Mutations in a minibinder designed against NADH dehydrogenase assembly factor 3

The target is NADH dehydrogenase [ubiquinone] 1 alpha subcomplex assembly factor 3 from Rhodospirillales, or possibly one domain of it. Its binding site combines strands, their adjoining loops and a helix.

Target sequence: MDITPLVPGSLKVVQGYGDCRFRISGKVHEGSVLIFPEFVVSWDVVDVSTTALMALVPLVAETEIELLLLGTGKTAFFLEKTLRQAFREHGIALEGMDTGAACRTYNVLATEGRRVAAALIAVD

Starting binder, 68 residues: MSLKDQIYEYAEEYIEEDGLDAKNARNVATIFYGLYKSGAFKAVKSDEDALEYFKSSFDDNFEIKRNR

Computed backbone of the complex, before any changes:
Amino acid sequence: MDITPLVPGSLKVVQGYGDCRFRISGKVHEGSVLIFPEFVVSWDVVDVSTTALMALVPLVAETEIELLLLGTGKTAFFLEKTLRQAFREHGIALEGMDTGAACRTYNVLATEGRRVAAALIAVD
Amino acid sequence: MSLKDQIYEYAEEYIEEDGLDAKNARNVATIFYGLYKSGAFKAVKSDEDALEYFKSSFDDNFEIKRNR
């Protein structure tokens, strides 16, 4: 009997967060994550830093997103000009906010069909 | 065969067999490998463990079910 493979079609959206985890499309993800409309990748970053964000530039450059939301957890984080410029050189706007706001904003924009991703620092 | 080659080969196999979007499958592989090399997966200490972690994560992302 021929087994037809499952076609990936569900939009990845954040259904819940807290206790250092996220529920995304019915699955629980421990720790920080990178969420895209089509997939989620674990991101083992506890505290946001310019170094950690700069490392993302070559990784997301080919994903054709236009906006990367940054959920900074509970810590205010200053987005340095050189960091913003590095993303802008690949056509990516970078916007920082608390993790909860980032989850809600990502869900709205992704549901609207925007080319958005979010880097979300896990919170308690 | 290197971990990088094995990760990309796994992703490519699913593109051909399961009709996954080639761009998304390659993006997951590229991001995973880059994060692994940067030390982002602290509990993963060997290439063998990384490959198994990648396969599990990849299958979950695309809701792939395999016979075992």
């Amino acid at each position: 009997m021929d087994i037809t493979p499952l076609v990936p079609g569900s939009l990845k959206v954040v259904q819940g967060y807290g206790d250092c985890r996220f529920r995304i499309s019915g699955k629980v993800h421990e720790g920080s994550v990178l969420i895209f409309p089509e997939f989620v990748v674990s991101w083992d970053v506890v505290d946001v830093s310019t170094t950690a964000l700069m490392a993302l530039v070559p990784l997301v450059a080919e994903t054709e997103i236009e906006l990367l939301l940054l959920g900074t957890g509970k810590t205010a984080f200053f987005l340095e000009k050189t960091l913003r410029q590095a993303f802008r050189e690949h056509g990516i706007a970078l916007e920082g906010m608390d993790t909860g706001a980032a989850c809600r904003t990502y869900n709205v924009l992704a549901t609207e069909g925007r080319r958005v991703a979010a880097a979300l620092i896990a919170v308690d | 065969m290197s971990l990088k080659d094995q990760i990309y080969e796994y992703a490519e196999e699913y593109i051909e067999e399961d009709g996954l979007d080639a761009k998304n499958a390659r993006n997951v592989a590229t991001i995973f490998y880059g994060l692994y090399k940067s030390g982002a997966f602290k509990a993963v200490k060997s290439d063998e463990d990384a490959l198994e972690y990648f396969k599990s994560s990849f299958d979950d992302n695309f809701e792939i079910k395999r016979n075992r």

The site includes the hydrophobic target residues F36, F39, V40 and V41 on strands, W43 in a loop and L59 on the helix, along with polar S42 and charged K12, K27, E38, D44 and E64. The binder meets it with its second and third helices and the loop between them.

All structures, and all judgments of whether binding rises, falls or holds, are computed rather than measured. Each mutant is made from the best design so far, the incumbent, and compared with it. Mutations always refer to the binder.

L35->M is predicted to be strongly unfavorable for binding, and the starting design remains the incumbent. On the binder's second helix, L35 rests against target W43 and L59. The mutant cannot be placed reliably on the target, so its contacts are unknown. Methionine is also hydrophobic, but its flexible, unbranched chain may fit here less well than leucine.

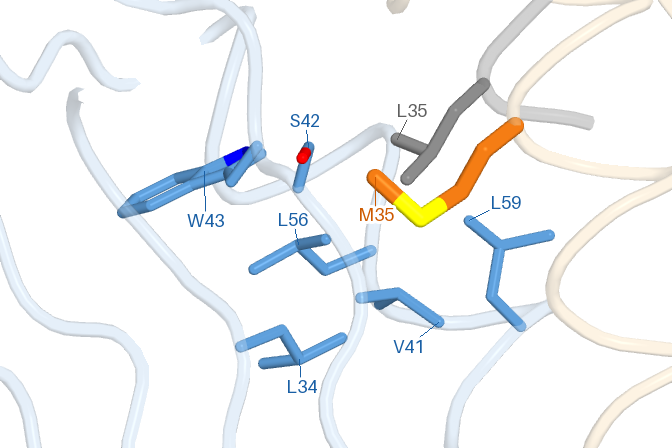
L35->M near target V41, W43 and L59, with the old side chain in gray, the new one in orange and target residues in blue. These views use one predicted model apiece and draw its polar contacts as dashes; only those that persist from model to model count as bonds in the text.

With K23->R/N27->Y, the binder is predicted to be about as tight as the incumbent, which is retained. Both positions lie on the second helix. Arginine preserves the salt bridge to target E64. Tyrosine keeps the asparagine's packing against target F39 and T63, and also reaches target E62, hydrogen bonding to its backbone. Elsewhere, binder N24 gains contact with target F39 while binder K42 loses packing against target D44. The added contacts bring no evident net benefit.

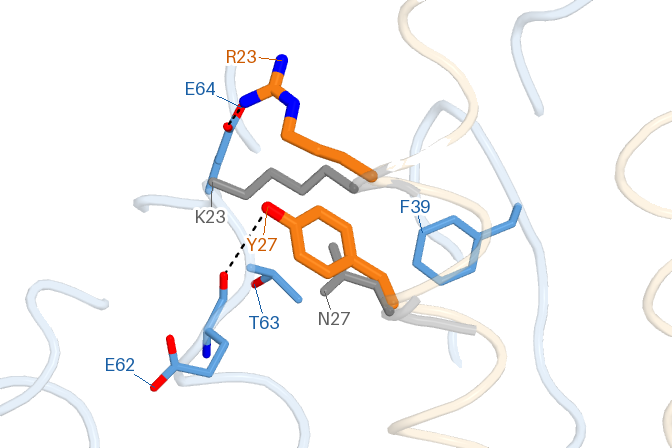
K23->R and N27->Y with target F39, E62, T63 and E64.

Versus the incumbent, N27->S/L35->M is expected to bind worse, and it is dropped. No dependable model of the complex emerges. Serine may be too short to reach target F39 and T63 as asparagine does, but L35->M is already unfavorable alone, so the loss cannot be assigned to serine.

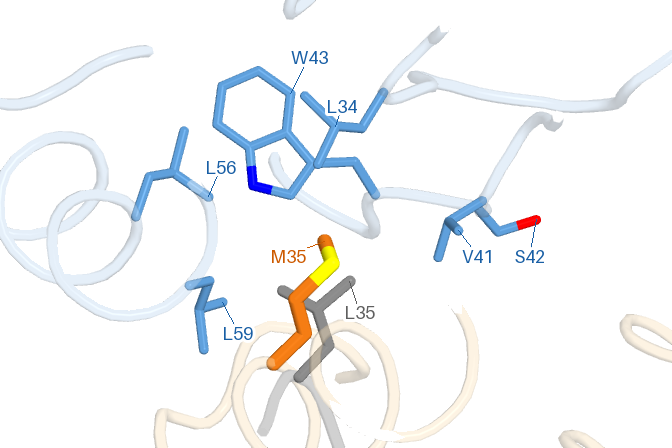
L35->M with target V41, W43, L56 and L59.

The D18->Y/N61->S variant loses predicted affinity and is not kept. Its position on the target is uncertain. D18, on the binder's first helix, has no stable target contact, whereas N61, on the third, packs against target F39 and V40 and hydrogen bonds to the V40 backbone and, through a backbone bond, to target K12. Shortening this well-connected residue is a plausible cause, though the mutations are not separated.

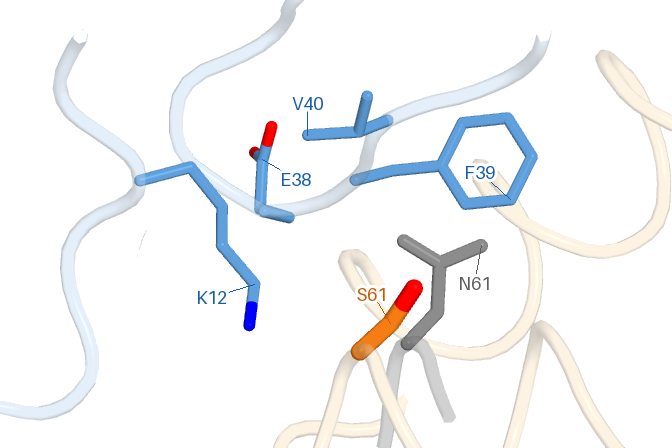
N61->S with target K12, E38, F39 and V40.

N24->K is computed to be unfavorable for binding, leaving the incumbent unchanged. N24, on the binder's second helix, lies against target E38. A lysine could in principle pair with that glutamate, yet the mutant has no well-defined binding mode. The contacts do not explain the loss.

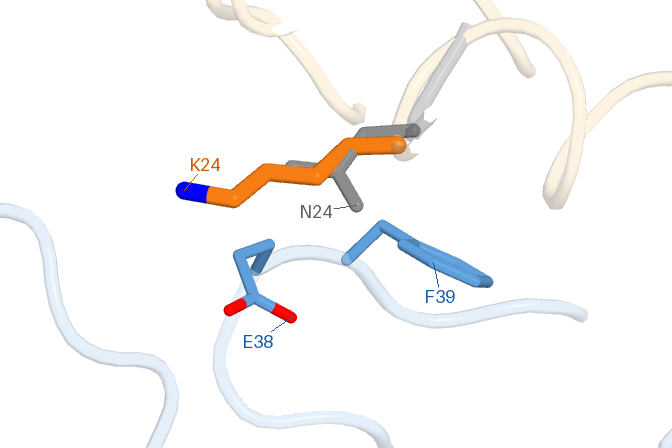
N24->K with target E38 and F39.

When V28->F is evaluated, the result is a much tighter predicted binder, which becomes the incumbent. From the second helix, valine reaches only target F39, whereas phenylalanine covers both F39 and V41. Binder F62 also comes to rest on target F39. The larger ring probably buries hydrophobic strand surface that valine leaves exposed.

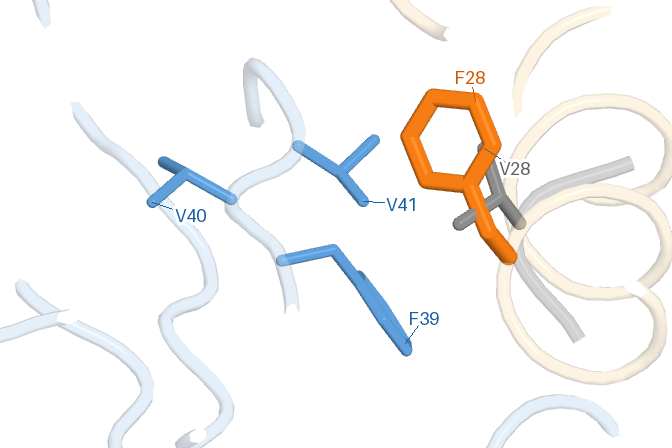
V28->F with target F39, V40 and V41.

Relative to this incumbent, A40->I/S57->Q is modelled to bind better, and both mutations are carried forward. In the binder's loop, alanine only grazes target D44, while isoleucine packs against target W43, D44 and V45. On the third helix, serine has no lasting contact, while the longer glutamine hydrogen bonds to both the side chain and backbone of target S42. Binder F41 also gains packing on target D44, although binder L35 loses contact with target V41 and binder D60 loses a salt bridge to target K27. Either mutation, or both, could account for the gain.

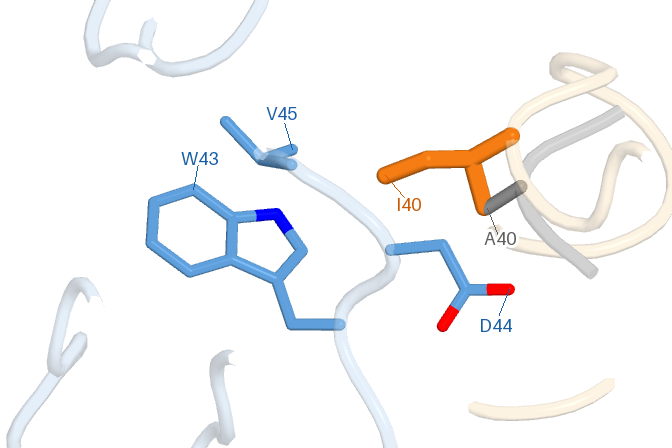
A40->I with target W43, D44 and V45.

The D60->W/N61->L variant is predicted to lose affinity and is set aside. These third-helix positions originally engage target K27 (from D60) and target K12, F39 and V40 (from N61). The mutant docks differently, with tryptophan on target M54 and leucine on target M54 and A55. Exchanging polar groups for hydrophobic ones may remove the anchoring that favors the original arrangement.

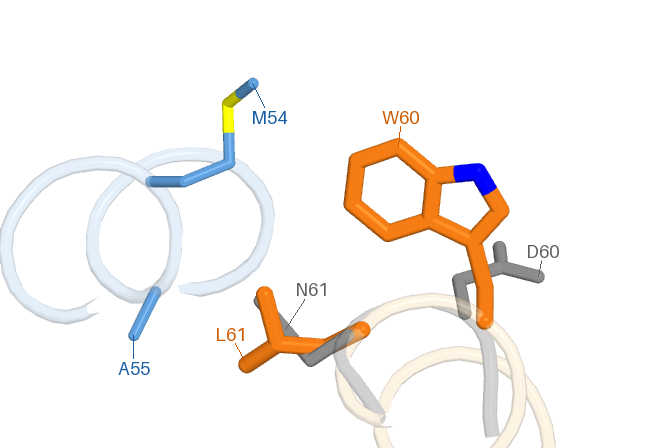
D60->W and N61->L with target M54 and A55, the old binder superimposed on the new pose.

D60->N/F62->E is unfavorable for predicted binding and is not adopted. Asparagine still lies against target K27, and binder Q57 adds packing on target S42. At the binder's third-helix position 62, however, glutamate gives up the phenylalanine's contact with target F39 and only brushes target K12. Trading aromatic packing for a charge is the likelier cause, although it is not tested alone.

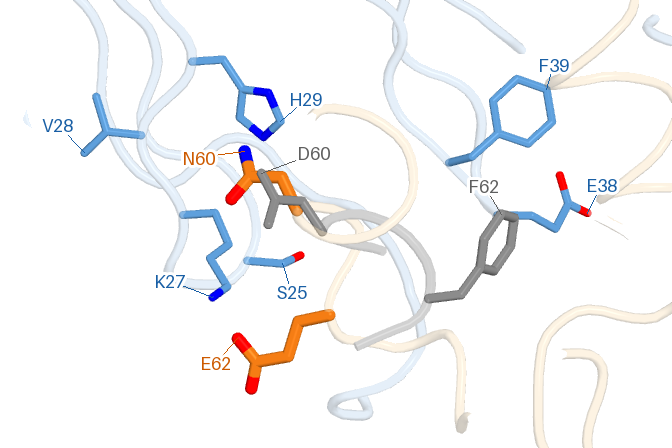
D60->N and F62->E with target K27, E38 and F39.

For K23->S/N24->Q, the resulting binder is computed to be about as tight as the incumbent, which stays. Serine loses the lysine's salt bridge and packing with target E64, while glutamine lies against target E38 as asparagine does. The salt bridge thus appears dispensable in this pairing, perhaps because solvent-exposed charge pairs often contribute little.

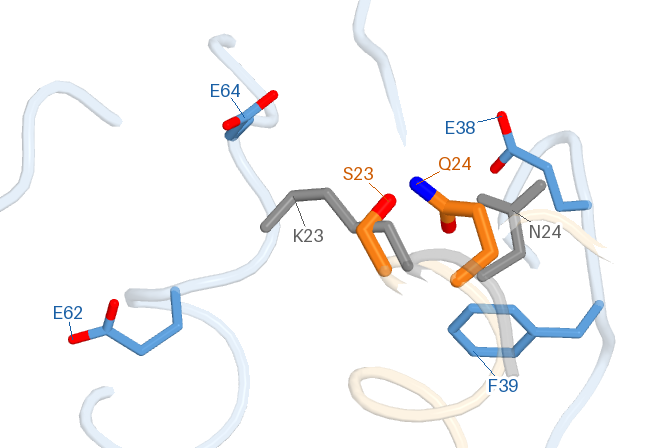
K23->S and N24->Q with target E38, F39 and E64.

Compared with the incumbent, Y53->W/F62->Y is predicted to bind worse and is discarded. On the third helix, tryptophan replaces the tyrosine's hydrogen bond to target S42 with packing. At position 62, tyrosine makes only glancing contact with target E38 and F39, where phenylalanine sits against F39. Binder K42 gains a backbone hydrogen bond to target D44, but binder F41 loses its packing there. Looser contact with target F39 may again matter, though tryptophan's bulk could also contribute.

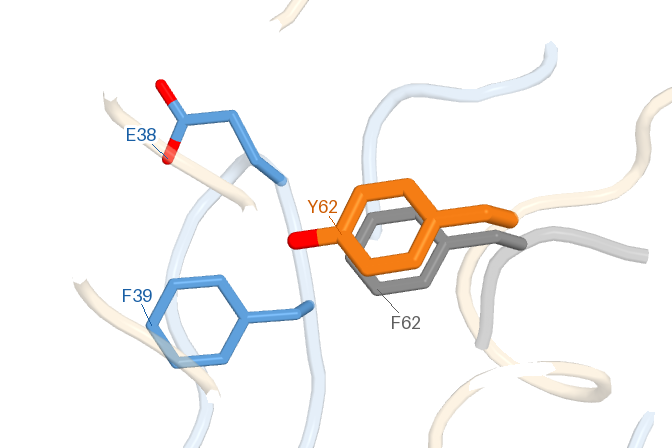
F62->Y with target E38 and F39.

The I31->F variant loses much of its predicted affinity, and isoleucine is retained. From the binder's second helix, I31 sits among target F36, F39, V41 and L59. Phenylalanine leaves V41 and adds target L34, V60 and T63. Binder L35 gains contacts with target L34 and V41, and binder K42 a backbone bond to target D44. However, binder N27 loses target F39 and T63, and binder K23 loses its packing on target E64. The ring seems too large for the pocket and may lever the preceding helical turns away.

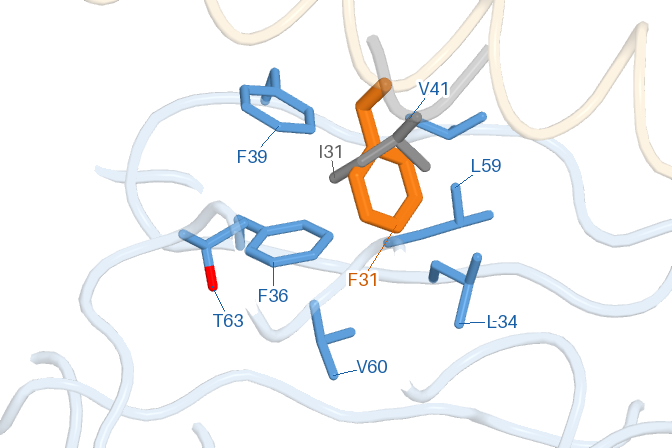
I31->F with target L34, F36, F39, V41, L59, V60 and T63.

F41->Y/D60->N is roughly neutral for predicted binding and is not carried forward. In the binder's loop, tyrosine keeps the phenylalanine's packing against target S42 and D44 and adds a hydrogen bond to the S42 backbone. Asparagine, like aspartate, lies against target K27. Both may have little effect, or a gain from one may offset a loss from the other.

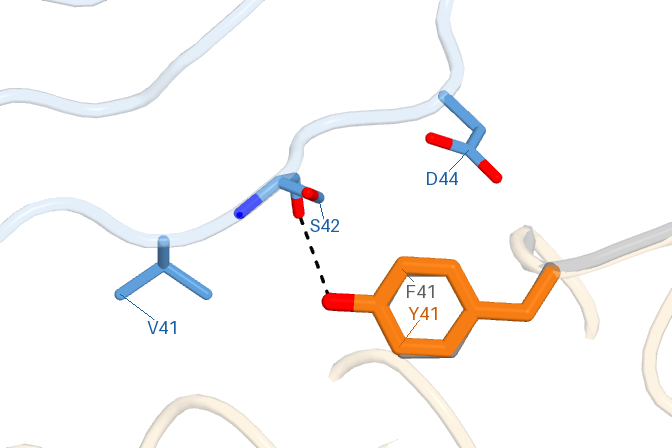
F41->Y with target V41, S42 and D44.

With F28->V/Q57->S, the binder is expected to be far looser than the incumbent, which stands. Both positions return to their starting residues, removing the ring that covers target F39 and V41 and the amide that bonds to target S42. No reliable complex is obtained. The result agrees with the earlier benefit of binder F28 but does not isolate the role of Q57.

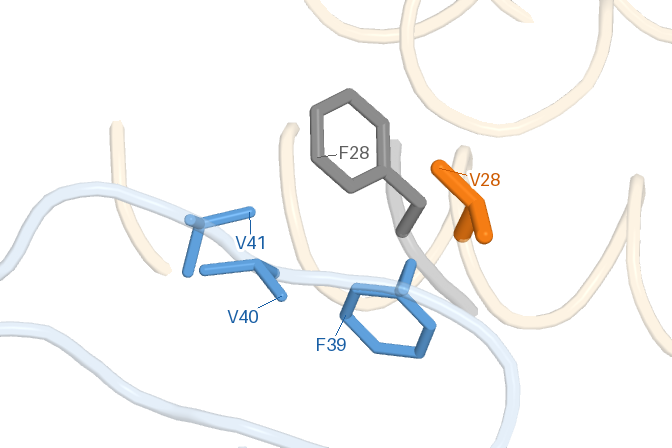
F28->V with target F39, V40 and V41.

Against the incumbent, Y14->M is predicted to bind better, and it becomes the new incumbent. Neither residue at this first-helix position makes a persistent target contact, so the interface offers no explanation. An indirect effect on the packing of the binder's own helices is possible.

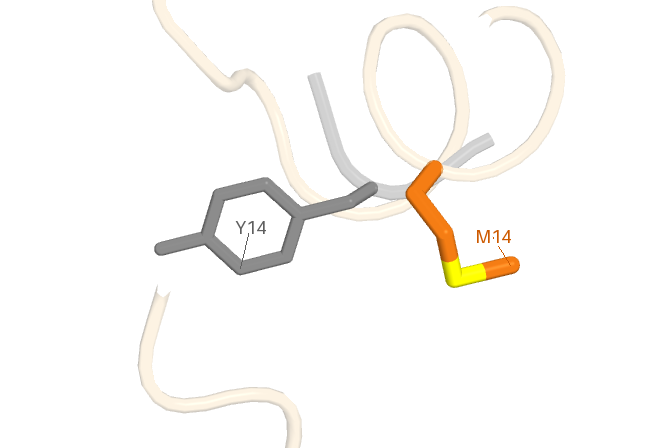
Y14->M, with no target residue close enough to be drawn.

The I31->V/S38->K variant approximately keeps its computed affinity and does not replace the incumbent. Valine only skims target L34, F39, V41, L59 and T63, where isoleucine packs into the pocket. Further along the second helix, lysine reaches target A55 from a position where serine has no stable contact, and binder L35 gains target L34. The pocket appears to accept a smaller side chain more readily than a larger one, although the new contacts may be compensating.

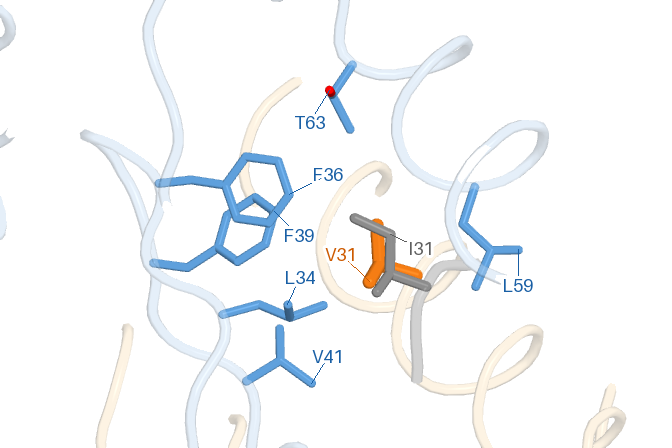
I31->V with target L34, F36, F39, V41, L59 and T63.

F41->Y/Y53->M is predicted to be favorable for binding, and both mutations are kept. Here binder F41 packs only against target S42, whereas tyrosine also contacts target D44 and hydrogen bonds to the S42 backbone. Methionine gives up the hydrogen bond from binder Y53 to target S42 and scarcely touches it. Since F41->Y was neutral with D60->N in an earlier incumbent, neither mutation can take sole credit. Methionine may leave more room around target S42 than tyrosine or tryptophan does.

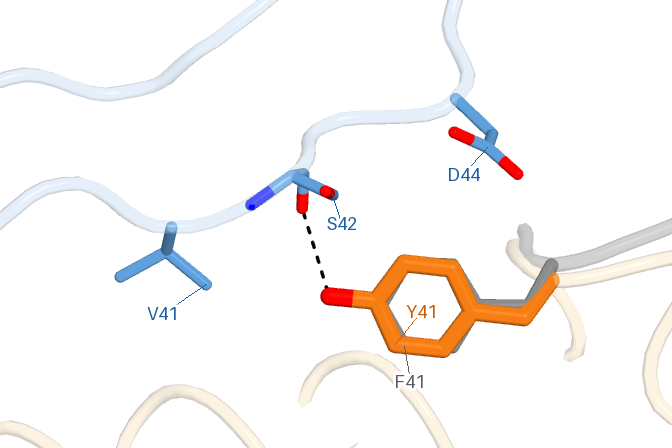
F41->Y with target V41, S42 and D44.

This mutant is the best design overall. It carries Y14->M/V28->F/A40->I/F41->Y/Y53->M/S57->Q, has a confidently modelled interface, and is predicted to bind far better than the starting design.

Final binder: MSLKDQIYEYAEEMIEEDGLDAKNARNFATIFYGLYKSGIYKAVKSDEDALEMFKSQFDDNFEIKRNR

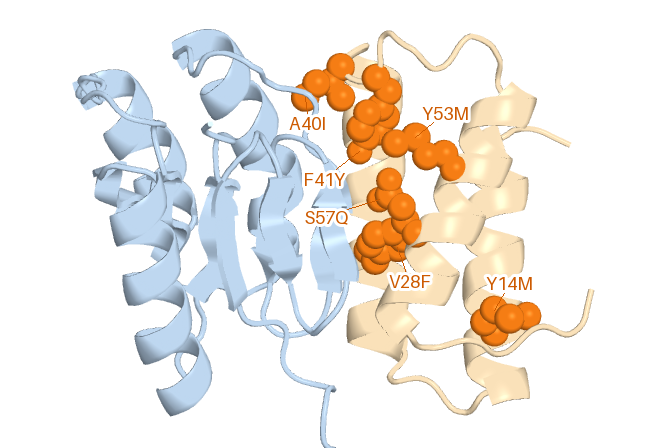
The final complex, with the target in pale blue, the binder in pale orange and side chains that differ from the start as orange spheres.

The predictions favor a binder that covers the target's hydrophobic patch with closely fitted side chains. The clearest preferences are phenylalanine at binder position 28, over target F39 and V41; a branched aliphatic residue at 31, in the pocket by target F36 and L59; and leucine at 35, against target L59. Paired mutations also support phenylalanine at binder position 62 on target F39, and isoleucine at 40 along target W43 to V45. Around the patch, the favored design offers hydrogen bonds, from binder Y41 and Q57 to target S42 and from binder N61 to the target V40 backbone. It also has methionine at 53 and, for unclear reasons, at 14.

Binder positions 23 and 27 appear more tolerant, and the salt bridge to target E64 seems optional. The predictions disfavor phenylalanine at binder position 31, methionine at 35 and lysine at 24. Less certainly, they also disfavor replacing binder N61 or F62.